Editing a nanobody against a TetR regulatory protein from Frankiaceae

The surface this nanobody covers on the Frankiaceae regulatory protein TetR consists mainly of one face of a helix, the loop that follows it and the start of the next helix. Charged and hydrophobic side chains lie close together there. All structures and outcomes here are computed rather than measured, with each effect judged by comparing predicted interfaces.

Target sequence: MGTLADVSGGVQTGSLRDDLVAWLNTVRRHSIQTLSGRIMPRLLAEKEDHPDLFETYRRQVMVPARDRVGMLLRDGIVSGELCPDIDIEMIIDMLIGSVAYWQYTGHSRDVSGSRVTGVVDTVLRGIRRRSGPGAAGVSATG

Starting nanobody, numbered sequentially along the chain rather than by an antibody scheme: QVQLQESGGGLVQAGGSLRLSCAASGSISSIYSDGWYRQAPGKQREFVAISARRGTNYAGSVKGRFTISRDNAKNTVYLQMNSLEPEDTAVYYCNVYAGSFEYWGQGTQVTVSA

In silico complex, binder last:
């Protein structure tokens, strides 16, 4: 079984955006190119029928991928690029869930790298830190 | 089952110091990020400090006064709080990110009297 150890590979030195895009593309390629990735939607839908197989997939694939992106997001909080109050687990779910949904539905509209970039850019617009609490809307400056 | 328990809170006069501890028990994956948040009565929870692989960051209101640290051998996270002000009064919560999940402590009260 192909593992997400390859997906969770080493830290890239670049912008948070580029790191997230690279990571999500690796998740996408895993979902297409490995047996474990291709069966993941069925495992999630039928996990009570296959509890040992689901647990193996969770431990070997899901956890490392989520740890990698969680690390990237928390590093973004440390650098000041991201809002520190974001719901990290929700953000990870939005990112991974996009790939899972494309896979489950067989949706053929642009599952390429440009679609991944679009997802990442959309999420980042929602979680990037603005220039301080008063900069965005202080209309009544004394 | 992972449990986090904060300790070290209490009452202190303005200008004083406290050190909060947050001990993780149970079977926990390696912690790679930890943080502290606080919530004063009637207010939303706010960020205090975070540590991750690339370093640390602090809320502007505590920068220079508070220091986050971690002892991986003890699975314990710390917040050293110096030059405390009445505005620091709140319930302080630790959190850690490990094994794809975010874990939160139950909170410890810090009260800073004028």
């Amino acid at each position: 079984m192909g593992t997400l150890a390859d997906v969770s590979g080493g830290v890239q030195t670049g912008s948070l955006r580029d790191d997230l895009v690279a990571w999500l593309n690796t998740v996408r390629r895993h979902s297409i190119q490995t047996l474990s990735g291709r069966i993941m939607p069925r495992l999630l839908a039928e996990k009570e029928d296959h509890p040992d197989l689901f647990e193996t997939y969770r431990r070997q694939v899901m956890v490392p991928a989520r740890d990698r992106v969680g690390m990237l997001l928390r590093d973004g909080i440390v650098s000041g690029e991201l809002c520190p109050d974001i719901d990290i687990e929700m953000i990870i779910d939005m990112l991974i869930g996009s790939v899972a949904y494309w896979q489950y539905t067989g949706h053929s509209r642009d599952v390429s790298g440009s679609r991944v970039t679009g997802v990442v850019d959309t999420v980042l617009r929602g979680i990037r830190r603005r220039s301080g609490p008063g900069a965005a809307g202080v209309s009544a400056t004394g | 089952q992972v449990q986090l328990q904060e300790s070290g809170g209490g009452l202190v006069q303005a200008g004083g110091s406290l050190r909060l501890s947050c001990a993780a028990s149970g079977s926990i994956s390696s912690i790679y990020s930890d943080g502290w948040y606080r919530q004063a009565p009637g207010k939303q929870r706010e960020f205090v400090a975070i540590s991750a692989r690339r370093g640390t960051n602090y809320a502007g209101s505590v920068k220079g006064r508070f220091t986050i640290s971690r002892d991986n051998a003890k699975n314990t996270v710390y917040l050293q709080m110096n030059s405390l002000e009445p505005e620091d009064t709140a319930v302080y919560y630790c959190n850690v990110y490990a094994g794809s999940f975010e874990y939160w402590g139950q909170g410890t009260q810090v009260t800073v009297s004028a």

In the starting design, which is the first current lead, CDR1 lies against target Asp67, Met71 and Arg74, and CDR2 covers target Arg74, Asp75, Ile77 and Val78. CDR3 reaches from target Val63 across to Glu89, while the binder's framework residues Tyr37 and Phe47 meet Pro84 in the target loop.

The first mutant is G55S+Y97D, and the modelled interface deteriorates sharply. In the lead, CDR3 Tyr97 hydrogen bonds to the backbone of target Arg66 and rests on target Gly70 and Arg74, while CDR2 Gly55 only grazes target Val78. The mutant cannot be placed reliably, so its contacts are unknown. Trading a broad ring for a short, charged group plausibly costs packing, but losing the glycine could also strain CDR2.

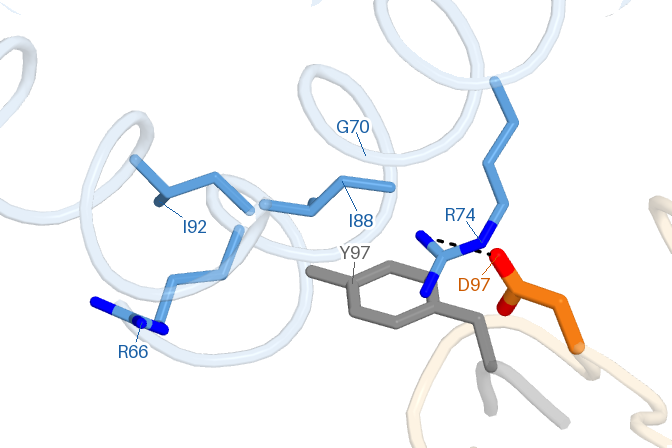
Y97D near target Arg66, Gly70 and Arg74, with the old side chain gray, the new one orange and target residues blue. Dashes in these pictures mark polar contacts in a single prediction; the text counts only contacts that most of the models share.

With I50E+G99I, the modelled interface deteriorates badly. CDR2 Ile50 had been lying against target Arg74, Ile77 and Val78, and CDR3 Gly99 brushing target Val63 and Asp67. No dependable binding geometry emerges afterward. A carboxylate is probably a poor partner for the nonpolar Ile77 and Val78, although the added bulk at binder position 99 may share the blame.

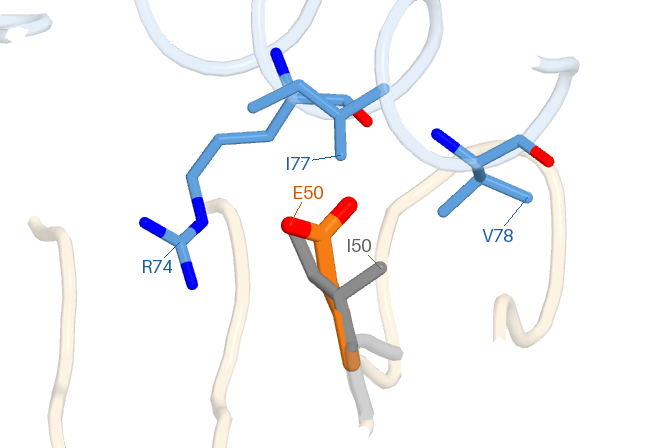
I50E laid onto the earlier design's pose, beside target Arg74, Ile77 and Val78.

Next is D34Y+Y97F, where the modelled interface improves greatly. CDR1 position 34 makes only glancing contact with target Arg74 before and after. Binder Phe97 lacks the hydroxyl and gives up the bond to target Arg66, but it keeps target Gly70 and Arg74 and adds Asp67, Ile88 and Ile92. Nearby, binder Phe101 settles against target Glu89, and binder Ser100 leaves target Val63. A wholly nonpolar ring likely suits the isoleucines better, though Tyr34 could help indirectly. Both edits are carried forward in the current lead.

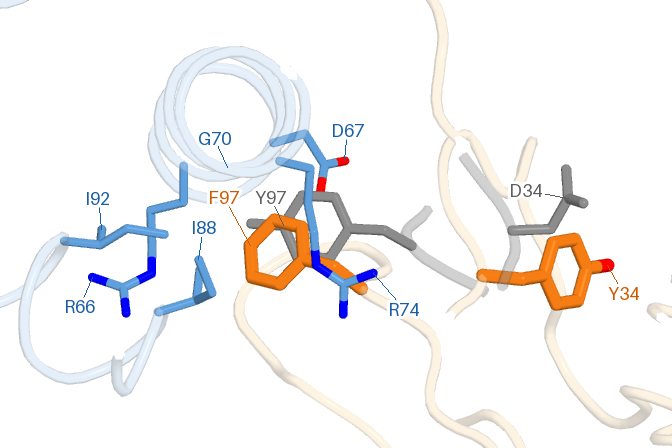
Y97F and D34Y with target Arg66, Asp67, Gly70, Arg74, Ile88 and Ile92.

S33W+R54H makes the modelled interface deteriorate severely. In the lead, CDR1 Ser33 sits against target Arg74 and hydrogen bonds to it, while CDR2 Arg54 forms a salt bridge with target Asp75 and a hydrogen bond with target Gln12. The mutant has no trustworthy placement. Tryptophan may be too large for the serine's space, and a shorter, mostly neutral histidine would struggle to reproduce the arginine's contacts.

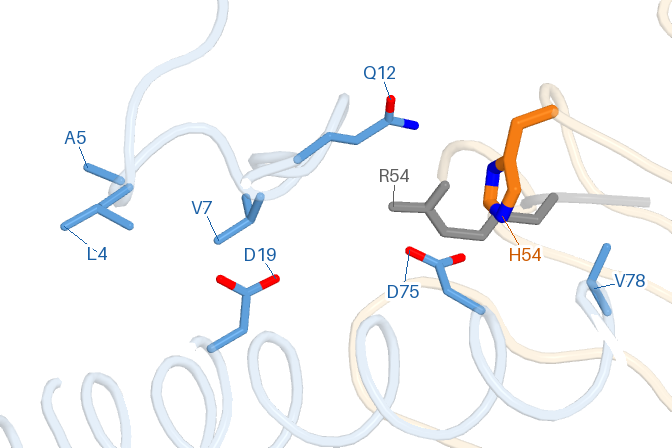
R54H with surrounding target residues, including Gln12, Asp75 and Val78.

On the single edit A52T, the modelled interface improves. CDR2 Ala52 hardly reached target Arg74, Asp75 and Val78, whereas Thr52 lies against Arg74 and Val78 and hydrogen bonds to Asp75. Threonine offers both a methyl and a hydroxyl, which seems to match this mixed patch. Elsewhere, binder Phe47 gains a backbone hydrogen bond to target Asp85, while binder Ser33 and Asn95 lose their bonds to target Arg74. The balance is favorable, and Thr52 joins the current lead.

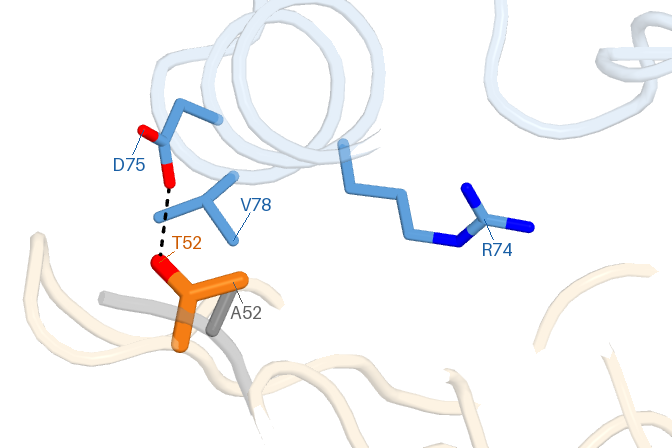
A52T beside target Arg74, Asp75 and Val78.

For F97Y+A98V, the modelled interface deteriorates. Binder Tyr97 recovers its bond to the backbone of target Arg66 and keeps Gly70 and Arg74, but lacks the contact with target Met71 that Phe97 makes in this lead. Neighboring position 98 has no consistent target contact in either form. The hydrogen bond may not repay the cost of taking a hydroxyl out of water, though valine could also alter the shape of CDR3.

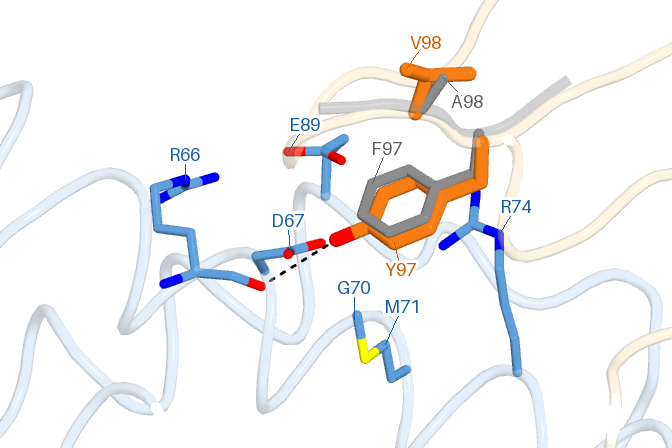
F97Y and A98V with target residues including Arg66, Gly70, Met71 and Arg74.

S51V leaves the modelled interface essentially unchanged. CDR2 Ser51 only skims target Val78, and Val51 makes no lasting contact. Although both its neighbors in the chain touch the target, this side chain apparently contributes little. The current lead keeps serine.

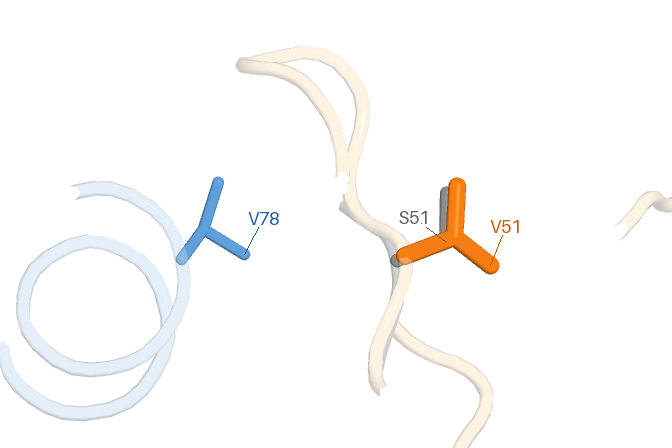
S51V shown with target Val78.

The modelled interface holds about level with R54M+G99R. Binder Met54 rests on target Asp75 as Arg54 does in this lead, and binder Arg99 stays as marginal to target Val63 and Asp67 as glycine was. Unless the two effects cancel, this suggests that position 54 does not need a positive charge and that position 99 has room for a long side chain. Neither edit is kept.

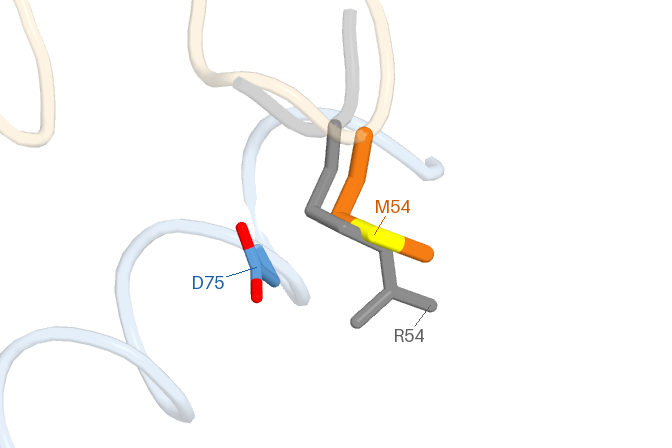
R54M shown with target Asp75.

G55Q+S100K comes next, and the modelled interface deteriorates steeply. In the lead, CDR3 Ser100 fits against target Val63 and Asp67, with its backbone hydrogen bonded to Asp67, while binder Gly55 is at the fringe of target Val78. The mutant finds no reliable orientation. Lysine might look like a natural partner for aspartate, but its length could crowd this close approach. The glycine replacement is an equally possible cause.

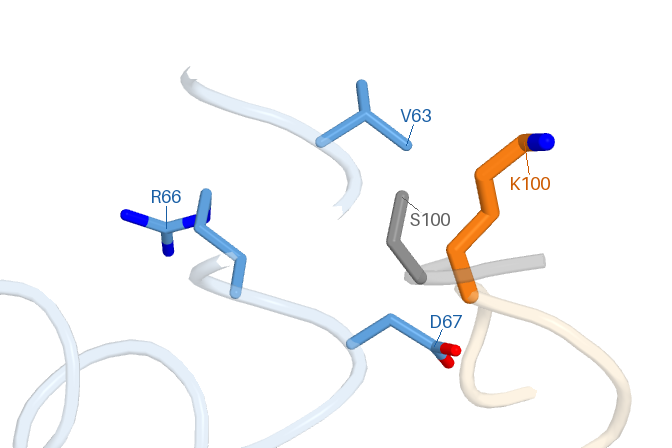
S100K near target Val63, Arg66 and Asp67.

Under S33G+F97M, the modelled interface deteriorates greatly. Binder Gly33 loses the serine's contact with target Arg74, and binder Met97 touches only Arg74, where the ring also covered target Gly70 and Met71. Hydrogen bonds from binder Tyr32 to target Asp75 and from binder Ser100 to target Asp67 disappear too. Both edits remove packing, which seems to loosen the surrounding parts of CDR1 and CDR3.

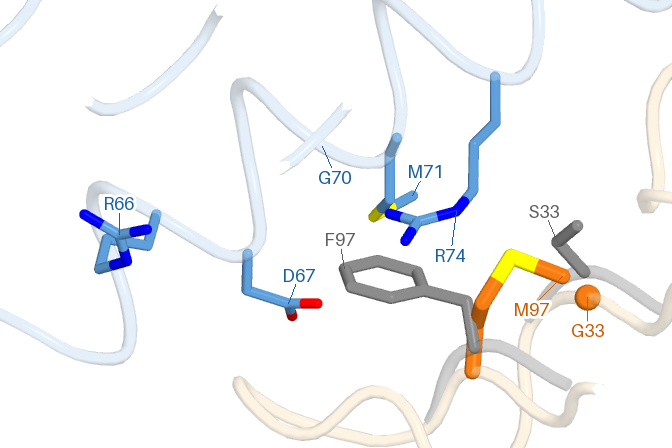
F97M and S33G with target Arg66, Asp67, Gly70, Met71 and Arg74.

The CDR3 pair F97I+E102Y causes the modelled interface to deteriorate sharply. In the lead, binder Glu102 forms a salt bridge with target Arg74, although it also sits near the like charge of target Glu89. Tyrosine would remove both the repulsion and the salt bridge, while branched Ile97 is unlikely to cover target Gly70, Met71 and Arg74 as a flat ring does. With no credible complex for the mutant, these remain guesses.

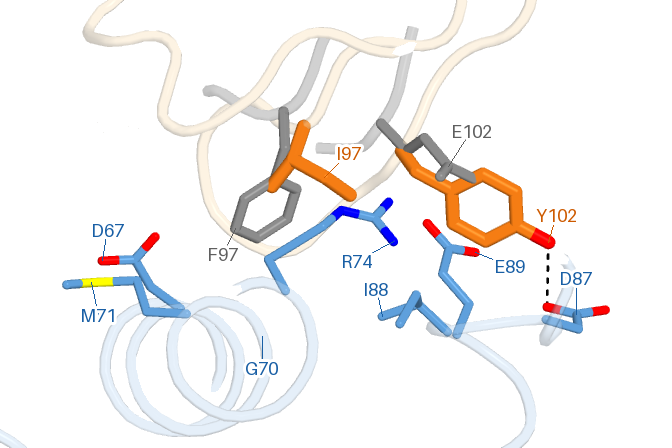
E102Y and F97I with target residues including Gly70, Met71, Arg74 and Glu89.

With S100L alone, the modelled interface deteriorates by a wide margin. Binder Leu100 still touches target Val63, but both the packing and the backbone hydrogen bond to target Asp67 are gone. Since nothing else was edited, the loss belongs to this position. The likely reason is that a bulky side chain holds the CDR3 backbone away from the helix.

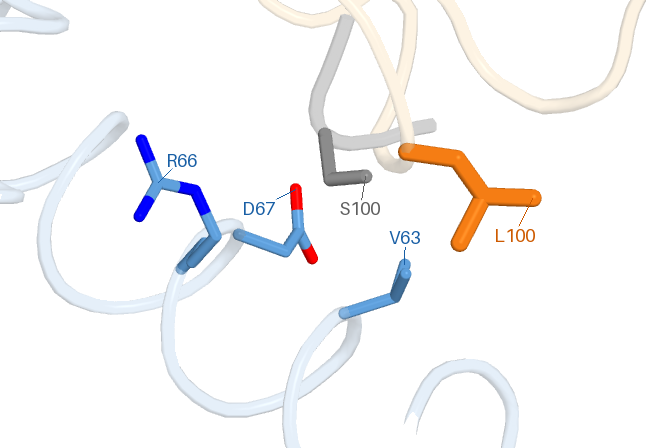
S100L near target Val63, Arg66 and Asp67.

In the S30N+S100G mutant, the modelled interface improves. CDR1 position 30 has no persistent target contact before or after. Binder Gly100 gives up the serine's packing, but its backbone now hydrogen bonds to target Arg66 as well as Asp67. Binder Ser33 and Asn95 regain their bonds to target Arg74, binder Phe97 trades target Met71 for Ile88, and the charge of binder Glu102 no longer sits close to that of target Glu89. Glycine probably lets the loop settle more snugly, though a contribution from Asn30 cannot be excluded. Both edits enter the current lead.

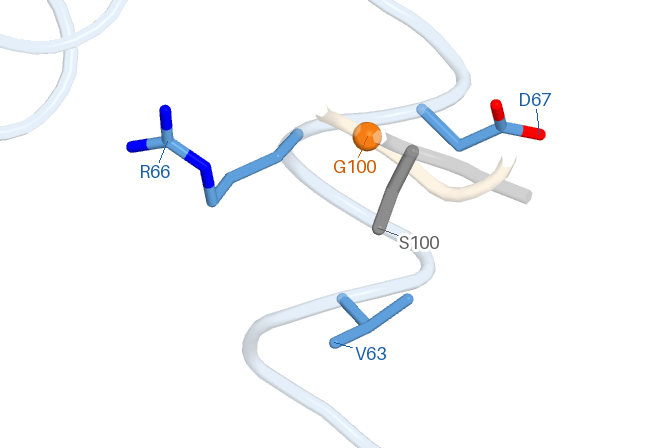
S100G near target Val63, Arg66 and Asp67.

S33E+G55Y follows, and the modelled interface deteriorates severely. The lead has binder Ser33 hydrogen bonded to target Arg74 and binder Gly55 just reaching target Val78, but the mutant's placement is too uncertain to read. Glutamate beside arginine sounds attractive, yet it may not fit where serine does. Every replacement of Gly55 so far also accompanies a large loss, so either edit could be responsible.

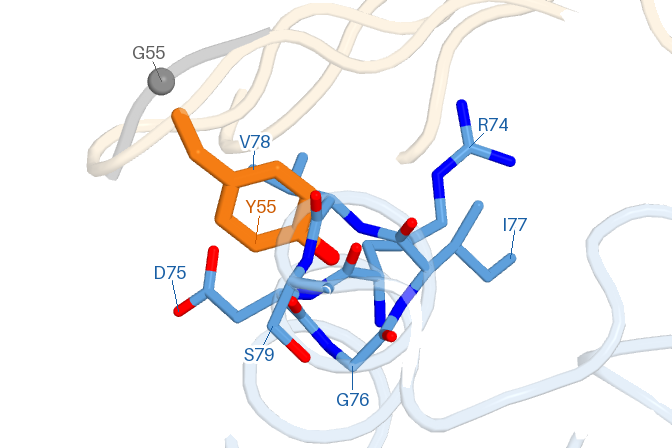
G55Y laid onto the earlier design's pose, with target residues Arg74 through Ser79.

When R54P+F97L is introduced, the modelled interface deteriorates. Binder Pro54 stays against target Asp75 but loses the arginine's hydrogen bond to target Gln12. Binder Leu97 retains target Gly70, Arg74 and Ile88 while dropping Asp67 and Ile92. Leucine seems to supply the hydrophobicity without the ring's reach, and proline may also constrain CDR2.

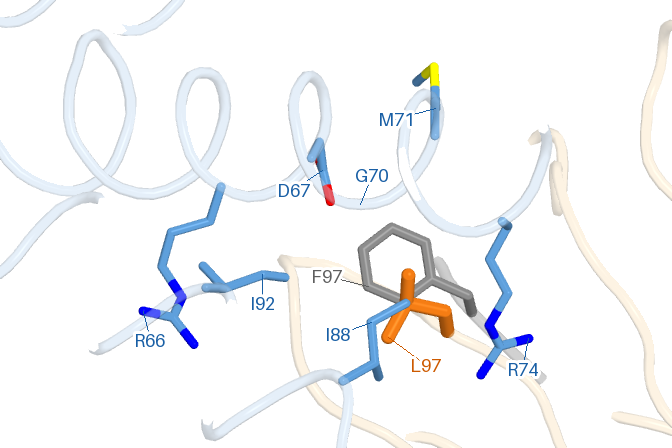
F97L with target residues including Asp67, Gly70, Arg74, Ile88 and Ile92.

With G100K+F101A, the modelled interface deteriorates. Binder Lys100 touches target Val63 but lacks the glycine's backbone bonds to target Arg66 and Asp67, and binder Ala101 loses the ring's packing against target Arg66 and Glu89. Other contacts fall away too, including binder Asn95 with target Arg74 and binder Phe97 with target Ile88. This fits a preference for a small residue at position 100, although the missing ring may matter as much.

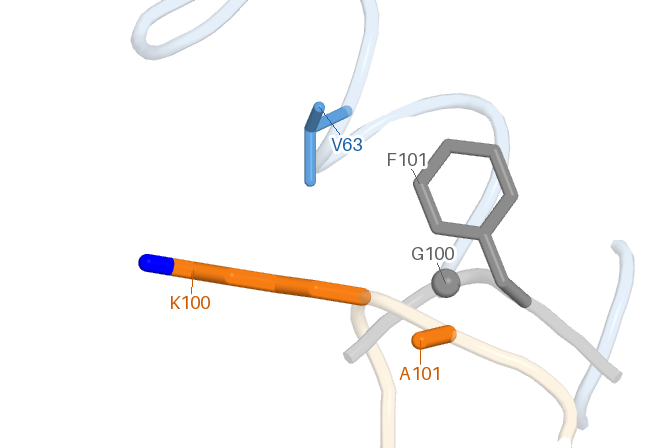
G100K and F101A with target Val63, the old binder laid onto the new pose.

The best design overall is the starting nanobody with S30N+D34Y+A52T+Y97F+S100G. Its interface is confidently predicted and, as modelled, greatly improved over the start.

Final sequence: QVQLQESGGGLVQAGGSLRLSCAASGSISNIYSYGWYRQAPGKQREFVAISTRRGTNYAGSVKGRFTISRDNAKNTVYLQMNSLEPEDTAVYYCNVFAGGFEYWGQGTQVTVSA

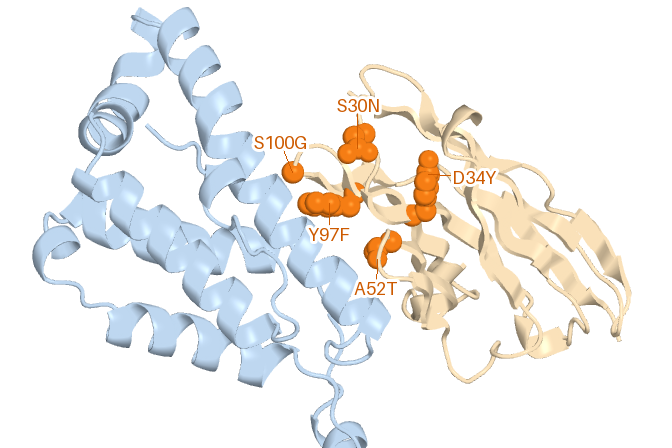
The whole final complex, with the target pale blue, the binder pale orange and side chains that differ from the start as orange spheres.

The predictions favor a binder that surrounds target Arg74, using hydrogen bonds from Ser33 and Asn95, a salt bridge from Glu102 and packing from Ile50, Thr52 and Phe97. At binder position 97 they point to a nonpolar aromatic ring that lies over target Gly70 and reaches Ile88 and Ile92, though that position was never edited alone. In CDR2 they favor a hydrophobic residue at 50 against target Ile77 and Val78, and a threonine at 52 that can bond to target Asp75. Binder position 100 does best small, with glycine's backbone meeting target Arg66 and Asp67. Beside it, Phe101 covers target Arg66 and Glu89, while the unedited framework residues Tyr37 and Phe47 hold the target loop at Pro84.

Binder positions 51, 54 and 99 appear to tolerate some change. The clearest thing to avoid is bulk at 100. On the weaker evidence of paired edits, the predictions also disfavor acidic residues at 50 or 97, removing the ring at 97 or 101, and replacing Ser33, Gly55 or Glu102.